# Mutating a minibinder against a DUF5680 domain-containing protein

The target is a DUF5680 domain-containing protein from Candidatus Bathyarchaeota archaeon.

Target sequence: MELEDFLVMAKKSTNGSQEAEPVQLNDGSKEYRFEMENYVFRDRFFGGNPFVGEEVVYWKGDPIWSMNYYGKATSRTPEEVFKFLTKVLGAVEKKKPYRGTERFSDGLWEYRFMSRGNVYSFWGEEEVINNGIKVHWLRFHGGEIGEQPINTIGV

Starting binder sequence: MKEIEFRIKAKSRAIVKLPDGQKVRVYYWNEETKEFLPTLSIKRAKDGKISLYSAGDYDYKVILLD

The two are predicted to dock like this:
């Protein structure tokens, strides 16, 4: 199973699922976990609005990939934004498995993200528009992580 | 009903009908270890169901919690 396939499965099972329940941690955060075969996924996040979090993937116990995000709902009813975002996150695709799909619409609700790089080194941003009004923004970045990526460039 | 077993075909989704608000733990069959292992996913049924996506062909088991 490739990393991208695991990410899609993990995210659809957790932050992209209306039915998923995170665990409350004693540091003030909440956390989703998902494990299959040799992969473990963690999504640990703080706050309600604005919010910050990080996703980490482990292979055989070693962290190999991560994404950080920071976002805010700018609506007077942020719960509606978060409900829509969960639906969007549930549409995550293998090609760019960062947030949701690059574009998603449901009536007057519109979502998009833009990114640069690839799954191994990327950054980007997303927004939600409701009835022509921007009601959410978020920035994200991440990629592969390891102890010594020393000669990855120029050799 | 204490547990439900089913298979999900790769890149597809299964709907499991459950009493609304029913909490479950999700397990999968690991071919290497020859046992059901926890996915660590905990779900609560909404609108009388849960939905599970699978990227590969796996056997699943949901265990109902009370």
């Amino acid at each position: 199973m490739e990393l991208e396939d695991f990410l899609v499965m993990a995210k659809k099972s957790t932050n992209g699922s209306q039915e998923a329940e995170p665990v409350q941690l004693n540091d003030g955060s909440k956390e989703y976990r998902f494990e299959m075969e040799n992969y473990v996924f963690r999504d640990r996040f703080f706050g309600g609005n604005p919010f910050v979090g990080e996703e980490v993937v482990y292979w055989k116990g070693d962290p190999i990939w991560s994404m950080n995000y920071y976002g805010k709902a700018t609506s007077r009813t942020p719960e509606e934004v978060f409900k829509f975002l969960t639906k969007v996150l549930g549409a995550v695709e293998k090609k760019k498995p960062y947030r949701g799909t690059e574009r998603f619409s449901d009536g007057l609700w519109e979502y998009r993200f833009m990114s640069r790089g690839n799954v191994y080194s990327f950054w980007g941003e997303e927004e939600v528009i409701n009835n022509g009004i921007k009601v959410h923004w978020l920035r994200f970045h991440g990629g592969e992580i390891g102890e010594q990526p020393i000669n990855t460039i120029g050799v | 009903m204490k547990e439900i077993e089913f298979r999900i075909k790769a890149k597809s989704r299964a709907i499991v009908k459950l009493p609304d608000g029913q909490k479950v733990r999700v397990y999968y069959w690991n071919e290497e270890t020859k046992e059901f292992l926890p996915t660590l996913s905990i779900k609560r049924a909404k609108d009388g169901k849960i939905s599970l996506y699978s990227a590969g062909d796996y056997d699943y088991k949901v265990i109902l919690l009370d």

All structures and binding effects here are model predictions, and experiments might show something different.

## p.Arg13Tyr + p.Leu40Tyr

Predicted binding is much stronger than for the starting binder, and this design becomes the baseline. Binder position 13 trades an arginine near target Lys12 for a tyrosine that only grazes it, plausibly relieving repulsion between positive charges. In a binder loop, Tyr40 lies against target Arg33 and Glu35 as leucine did, but offers them a broad, flat ring. Binder Ser51 also gains a hydrogen bond to target Glu19. Either mutation could contribute.

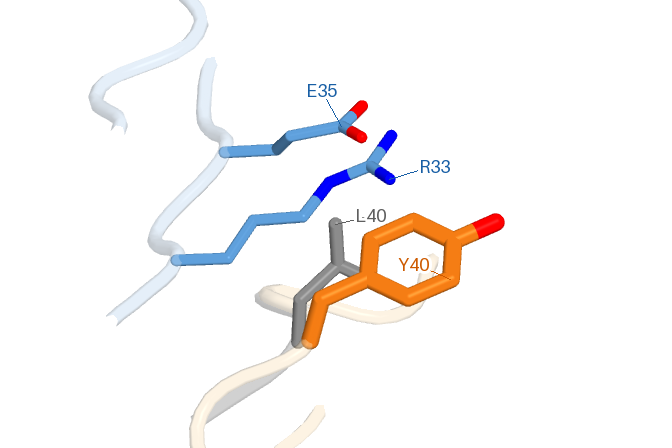
The p.Leu40Tyr mutation beside target Arg33 and Glu35, with the old side chain gray, the new one orange and target residues blue. Dashes in these pictures mark polar contacts in a single prediction; a bond that most other predictions lack is treated as absent in the text.

## p.Tyr13Ala + p.Thr39Ser + p.Ile50Val

This design scores far below the baseline and is set aside. All three side chains shrink. The binder's Ala13 loses touch with the target, Val50 retains little of isoleucine's packing against target Glu19, and Ser51 loses its added hydrogen bond. Binder Ser39 still meets target Phe34 and pairs backbones with target Glu35. Several small losses may be adding up.

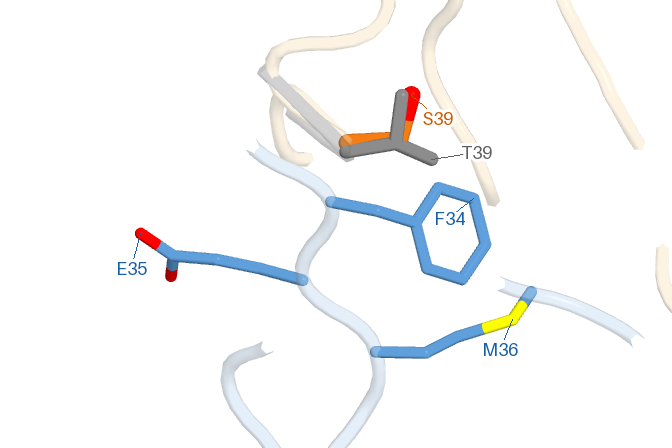
The p.Thr39Ser mutation beside target Phe34, Glu35 and Met36.

## p.Lys23Arg + p.Arg44Val + p.Ser54Met

The calculation strongly disfavors this combination, so the baseline stands. Binder Arg23 gains a salt bridge to target Glu21, while Val44 gives one up but keeps its backbone bond to target Glu19. Binder Met54 finds no steady partner, whereas serine brushed target Met9, and Ser51 again loses its added bond. With one salt bridge exchanged for another, the contacts do not readily explain so large a drop.

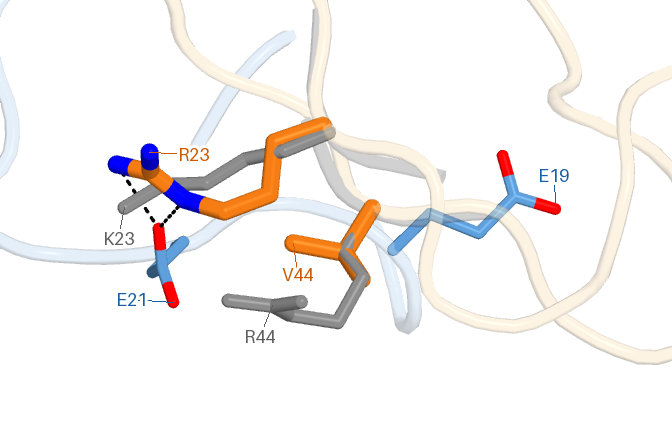
The p.Arg44Val and p.Lys23Arg mutations near target Glu19 and Glu21.

## p.Tyr13Arg + p.Ser41Asn

Predicted binding is essentially unchanged, and neither mutation is kept. Binder Arg13 returns a positive charge to the vicinity of target Lys12, and Ser51 loses its added bond. Binder Asn41 reaches further than serine, resting on target Ser13 and Phe34 and hydrogen bonding to the backbone of that serine. The effects may cancel, or position 13 may matter less than position 40 in the first design's gain.

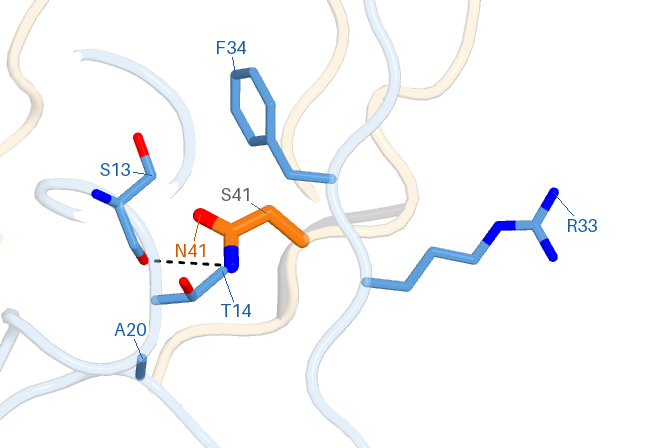
The p.Ser41Asn mutation among target Ser13, Arg33 and Phe34.

## p.Tyr28His + p.Ser51Asp

These mutations are expected to hurt badly and are dropped. The calculation cannot place the binder with confidence, so only the old contacts offer clues. Binder Tyr28 covers target Met36 and Glu37 and bonds to the latter's backbone, a reach histidine may lack. Binder Ser51 hydrogen bonds to target Glu19, where aspartate would probably face charge repulsion.

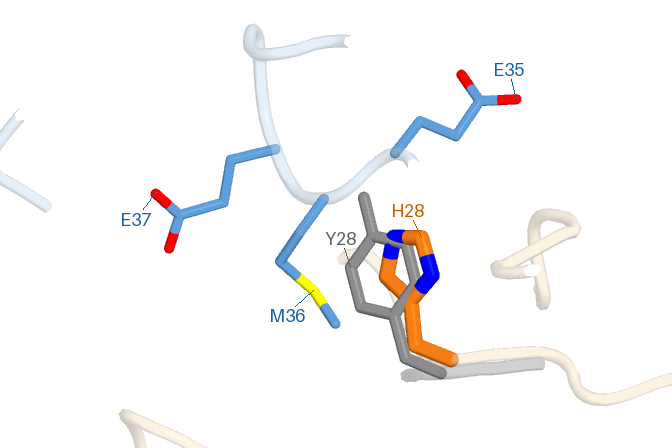
The p.Tyr28His mutation near target Glu35, Met36 and Glu37.

## p.Pro38Arg + p.Tyr60Phe

The design scores level with the baseline, which stays in place. Binder Arg38, like proline, only skims target Glu35 and forms no salt bridge despite the opposite charges. Removing the hydroxyl at binder position 60 shifts the ring's contact from target Met36 to Met9, exchanging one nonpolar partner for another.

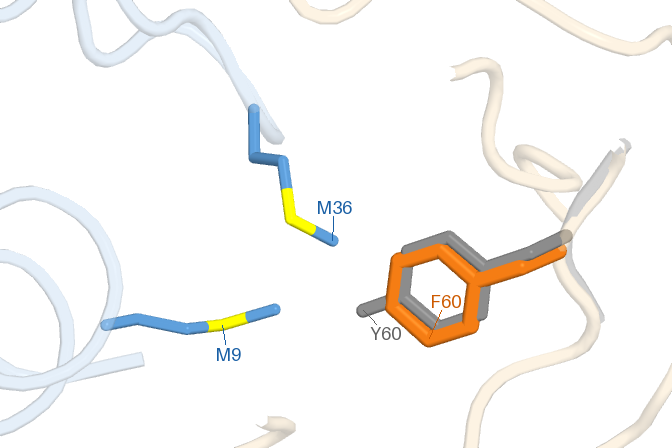
The p.Tyr60Phe mutation beside target Met9 and Met36.

## p.Glu5Ile + p.Ala55Val + p.Tyr60Phe

Predicted binding is improved, and all three mutations enter the baseline. Binder position 5 makes no steady contact in either form. In a binder loop, Ala55 met only target Met9, whereas the larger valine also reaches target Met1 and Asp5. Binder Phe60 now spans target Met9 and Met36, and Ser54 settles against that same Met9. Fuller coverage of these methionines is the likely benefit, although no mutation is tested alone.

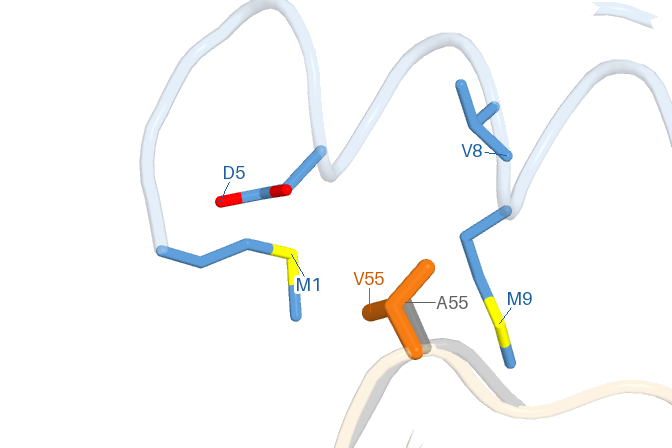
The p.Ala55Val mutation against target Met1, Asp5, Val8 and Met9.

## p.Thr39Val + p.Lys49Gln + p.Tyr58Arg

This set scores below the baseline and is discarded. Binder Val39 preserves threonine's contacts, but neutral Gln49 forfeits lysine's salt bridge to target Glu19. Binder Arg58 replaces tyrosine's hydrogen bond to target Glu37 with a salt bridge, yet no longer packs against that residue or target Met1. Binder Ser54 also loosens from target Met9. The new charge pair apparently cannot offset these losses.

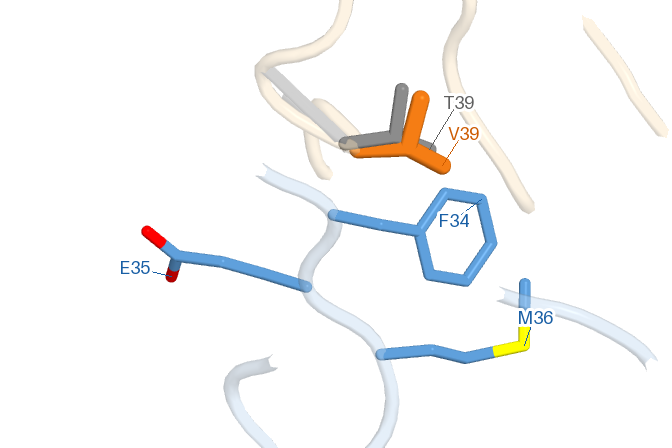
The p.Thr39Val mutation beside target Phe34, Glu35 and Met36.

## p.Lys17Pro + p.Ser41Leu

The calculation favors this pair, which is carried forward as the baseline. Binder position 17 has no lasting contact before or after. Where serine hardly reached the target, binder Leu41 fits against target Ser13 and Phe34, a nonpolar side chain well suited to an aromatic neighbor. Binder Lys43 gains a salt bridge to target Glu19, while Ser54 eases off target Met9. Leucine is the more evident cause, though proline could act indirectly.

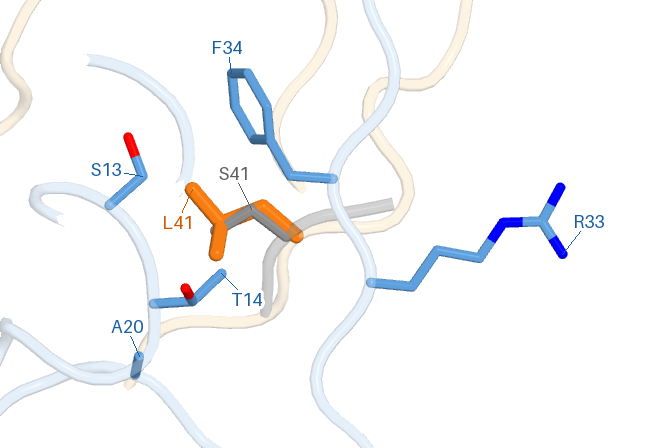
The p.Ser41Leu mutation among target Ser13, Arg33 and Phe34.

## p.Pro38Tyr + p.Tyr40Trp

Predicted binding is about the same, so the baseline is retained. Binder Tyr38 remains at the fringe of target Glu35. Binder Trp40 keeps tyrosine's packing on target Arg33 and Glu35 and adds a hydrogen bond to the glutamate, but Phe60 slips from target Met36. Either large ring seems acceptable at position 40.

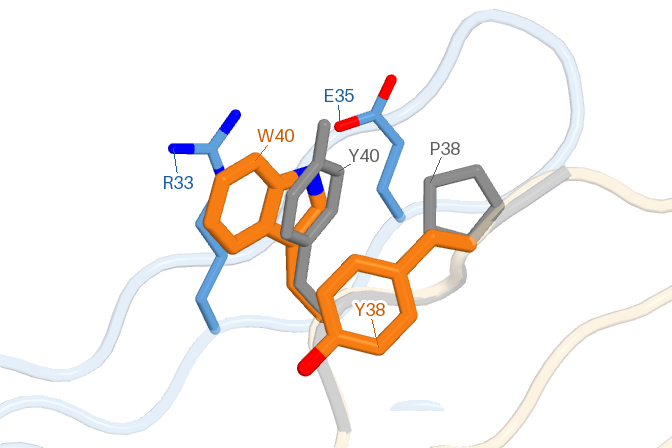
The p.Tyr40Trp and p.Pro38Tyr mutations near target Arg33 and Glu35.

## p.Asn30Asp + p.Ser54Ile

Predicted binding is weaker, and the pair is not adopted. Binder Asp30 puts a negative charge near target Glu37, which asparagine merely brushed. Binder Ile54 packs against target Met9 more fully than serine, but Val55 and Tyr58 lose target Met1, and Ile50 loses target Glu19. Both repulsion and crowding are plausible causes.

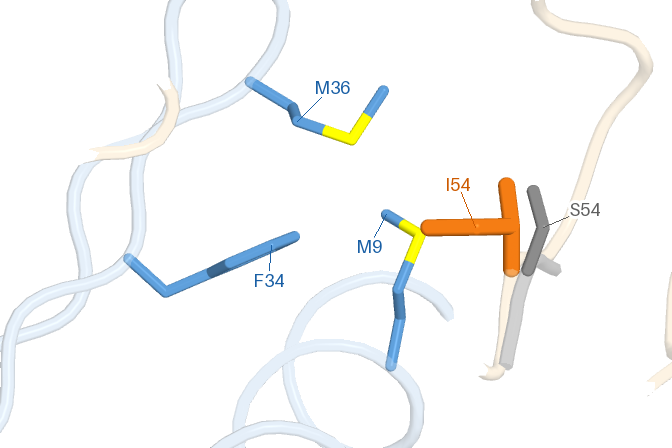
The p.Ser54Ile mutation among target Met9, Phe34 and Met36.

## p.Met1Gly + p.Thr33Lys + p.Tyr53Trp

The calculation shows no clear preference, leaving the baseline as it is. Binder loop positions 1 and 33 have no steady target contact with either side chain. Binder Trp53 extends tyrosine's contact with target Lys12 to Val8 and Met9 on the target helix, while binder Phe60 loses target Met36. The wider coverage brings no evident net gain.

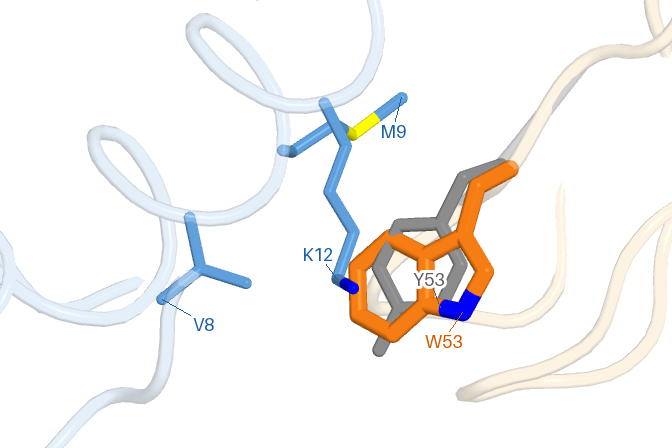
The p.Tyr53Trp mutation against target Val8, Met9 and Lys12.

## p.Lys23Arg + p.Lys43Leu + p.Arg44His

Predicted binding holds roughly steady, and the baseline is kept. Binder Arg23 maintains lysine's salt bridge to target Glu21. Binder Leu43 gives up a hydrogen bond to target Ser17 and a salt bridge to Glu19, but packs against target Glu19 and Ala20. Binder His44 loses the bridge to target Glu21, keeps its backbone pairing, and adds packing and a backbone-directed hydrogen bond at target Glu19. These salt bridges therefore look replaceable when other contacts compensate.

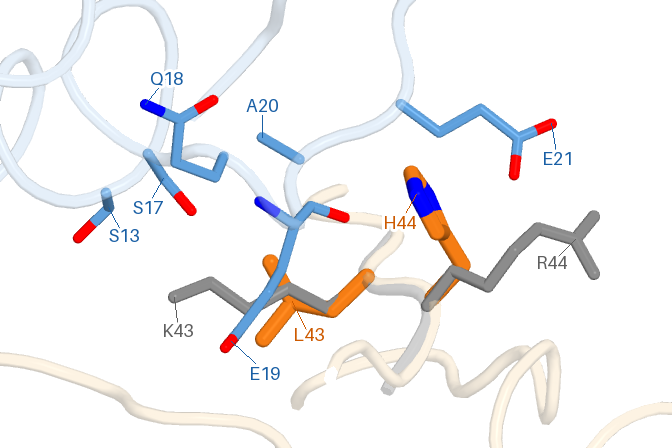
The p.Lys43Leu and p.Arg44His mutations along target Ser17, Glu19, Ala20 and Glu21.

## p.Tyr28Arg + p.Tyr40Trp

This pair is expected to hurt and is left behind. Binder Trp40 again adds a hydrogen bond to target Glu35. Binder Arg28 still meets target Met36, but replaces tyrosine's packing and backbone bond at target Glu37 with a salt bridge. Binder Tyr58 loses its own bond to that glutamate and its contact with target Met1. Because tryptophan was tolerated earlier, arginine is the likelier liability.

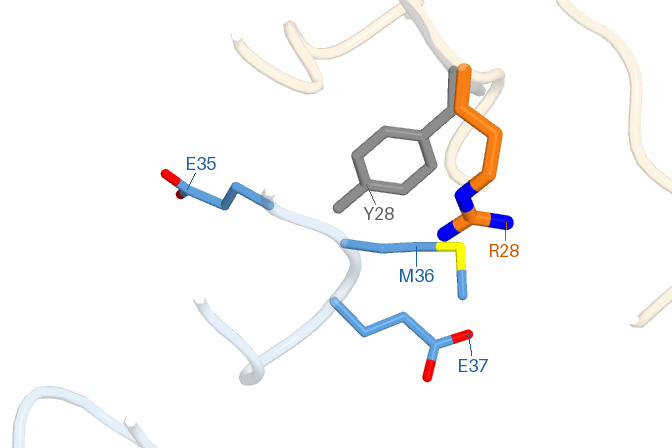
The p.Tyr28Arg mutation near target Glu35, Met36 and Glu37.

## p.Tyr40His + p.Phe60Lys

Predicted binding is sharply reduced, and both mutations are rejected. Binder His40 still lies on target Arg33 and Glu35, though with a smaller ring. Binder Lys60 keeps target Met36 but loses Met9, and binder Tyr58 loses target Met1. A charge is probably a poor substitute for phenylalanine among methionines, although histidine may share the cost.

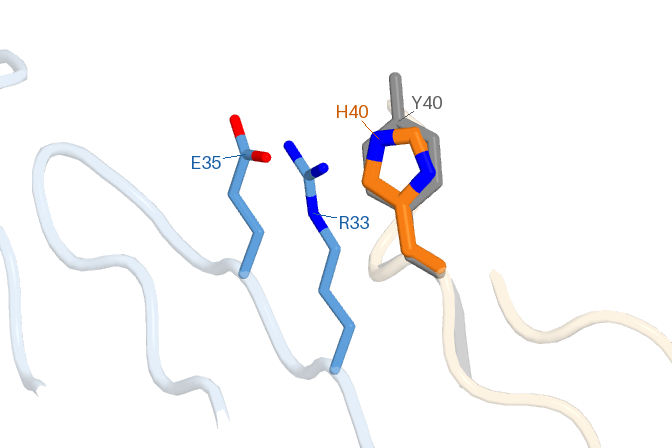
The p.Tyr40His mutation beside target Arg33 and Glu35.

## p.Leu41Tyr + p.Tyr58Arg

The design scores far below the baseline and goes no further. Binder Tyr41 meets target Ser13 and Phe34 as leucine did, but may be too bulky there. Binder Arg58 again trades tyrosine's broad packing for a salt bridge to target Glu37. Binder Val55 also loses target Met1, and Lys23 its bridge to target Glu21, suggesting a wider disturbance.

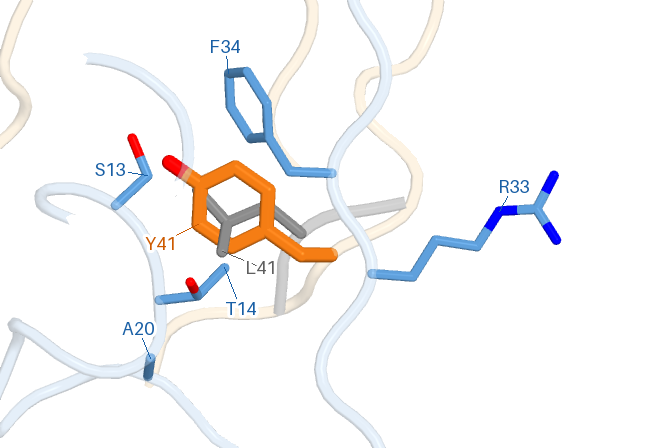
The p.Leu41Tyr mutation among target Ser13, Arg33 and Phe34.

## p.Tyr53Trp + p.Ser54Trp

The calculation disfavors the two tryptophans, so the baseline remains. Binder Trp53 spreads over target Val8, Met9 and Lys12 as before. Binder Trp54 reaches far beyond serine, to target Met9, Phe34 and Met36, and hydrogen bonds to target Ser13. However, binder Phe60 loses both methionines and Tyr58 loses target Met1. With Trp53 tolerated earlier, Trp54 probably displaces useful neighbors.

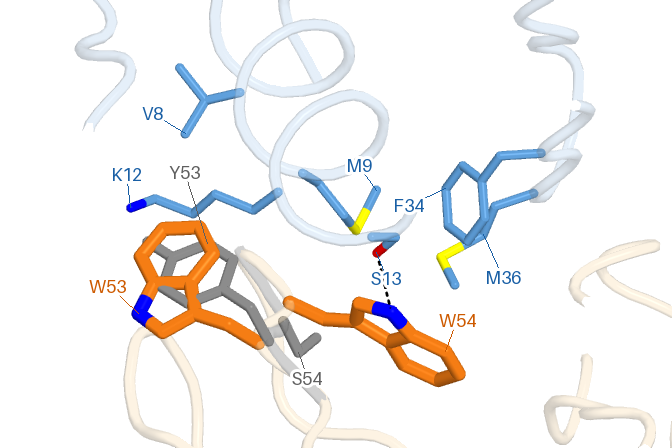
The p.Tyr53Trp and p.Ser54Trp mutations near target Val8, Met9, Lys12, Ser13, Phe34 and Met36.

## p.Thr39Met + p.Tyr40Trp

Predicted binding is effectively unchanged, and neither mutation is taken up. Like threonine, binder Met39 rests on target Phe34 and pairs with the backbone of target Glu35, a bond available to every side chain tried here. Binder Trp40 again hydrogen bonds to that glutamate, and Lys43 picks up target Ser13, without evident benefit.

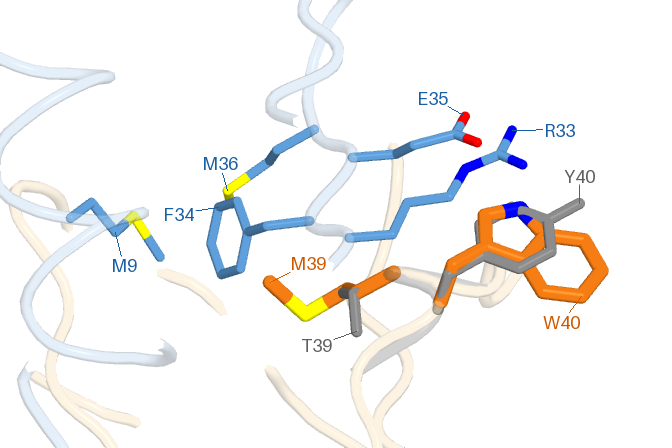
The p.Thr39Met and p.Tyr40Trp mutations near target Arg33, Phe34 and Glu35.

## The final design and what the target wants

The best design carries p.Glu5Ile + p.Arg13Tyr + p.Lys17Pro + p.Leu40Tyr + p.Ser41Leu + p.Ala55Val + p.Tyr60Phe. It scores far above the starting binder, with a confidently predicted interface.

Final binder sequence: MKEIIFRIKAKSYAIVPLPDGQKVRVYYWNEETKEFLPTYLIKRAKDGKISLYSVGDYDFKVILLD

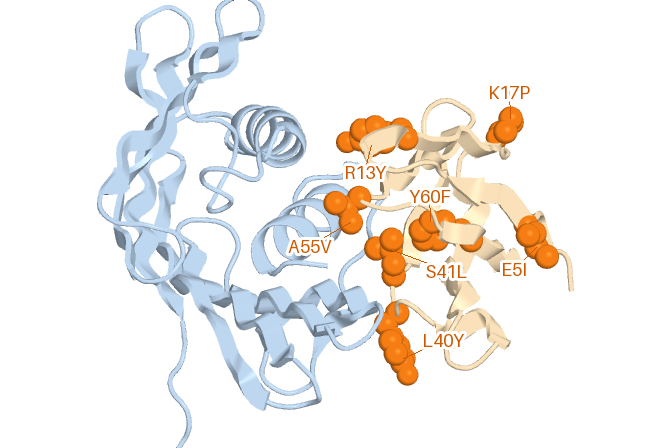
The final complex, with the target pale blue, the binder pale orange and side chains that differ from the start as orange spheres.

Since mutations were tested in groups, individual preferences are inferences. The predictions favor nonpolar coverage of target Met1, Met9 and Met36 by binder Val55 and Phe60, with tyrosines at binder positions 28 and 58 covering target Met36 and hydrogen bonding to Glu37. They also favor tyrosine or tryptophan at binder position 40, over target Arg33 and Glu35, and a medium-sized leucine at 41, against target Ser13 and Phe34. An aromatic ring at binder position 53 suits target Lys12.

Backbone bonds from binder positions 39, 42 and 44 anchor target Glu35, Glu21 and Glu19, respectively. The last two glutamates also accept positive side chains at binder positions 23, 43, 44 and 49, though those at 43 and 44 appear replaceable.

The predictions argue against aspartate near the target's glutamates, lysine at binder position 60, enlarging binder Ser54, and swapping the tyrosines at 28 or 58 for arginine. On this surface, a new contact appears worthwhile mainly when it preserves the surrounding packing.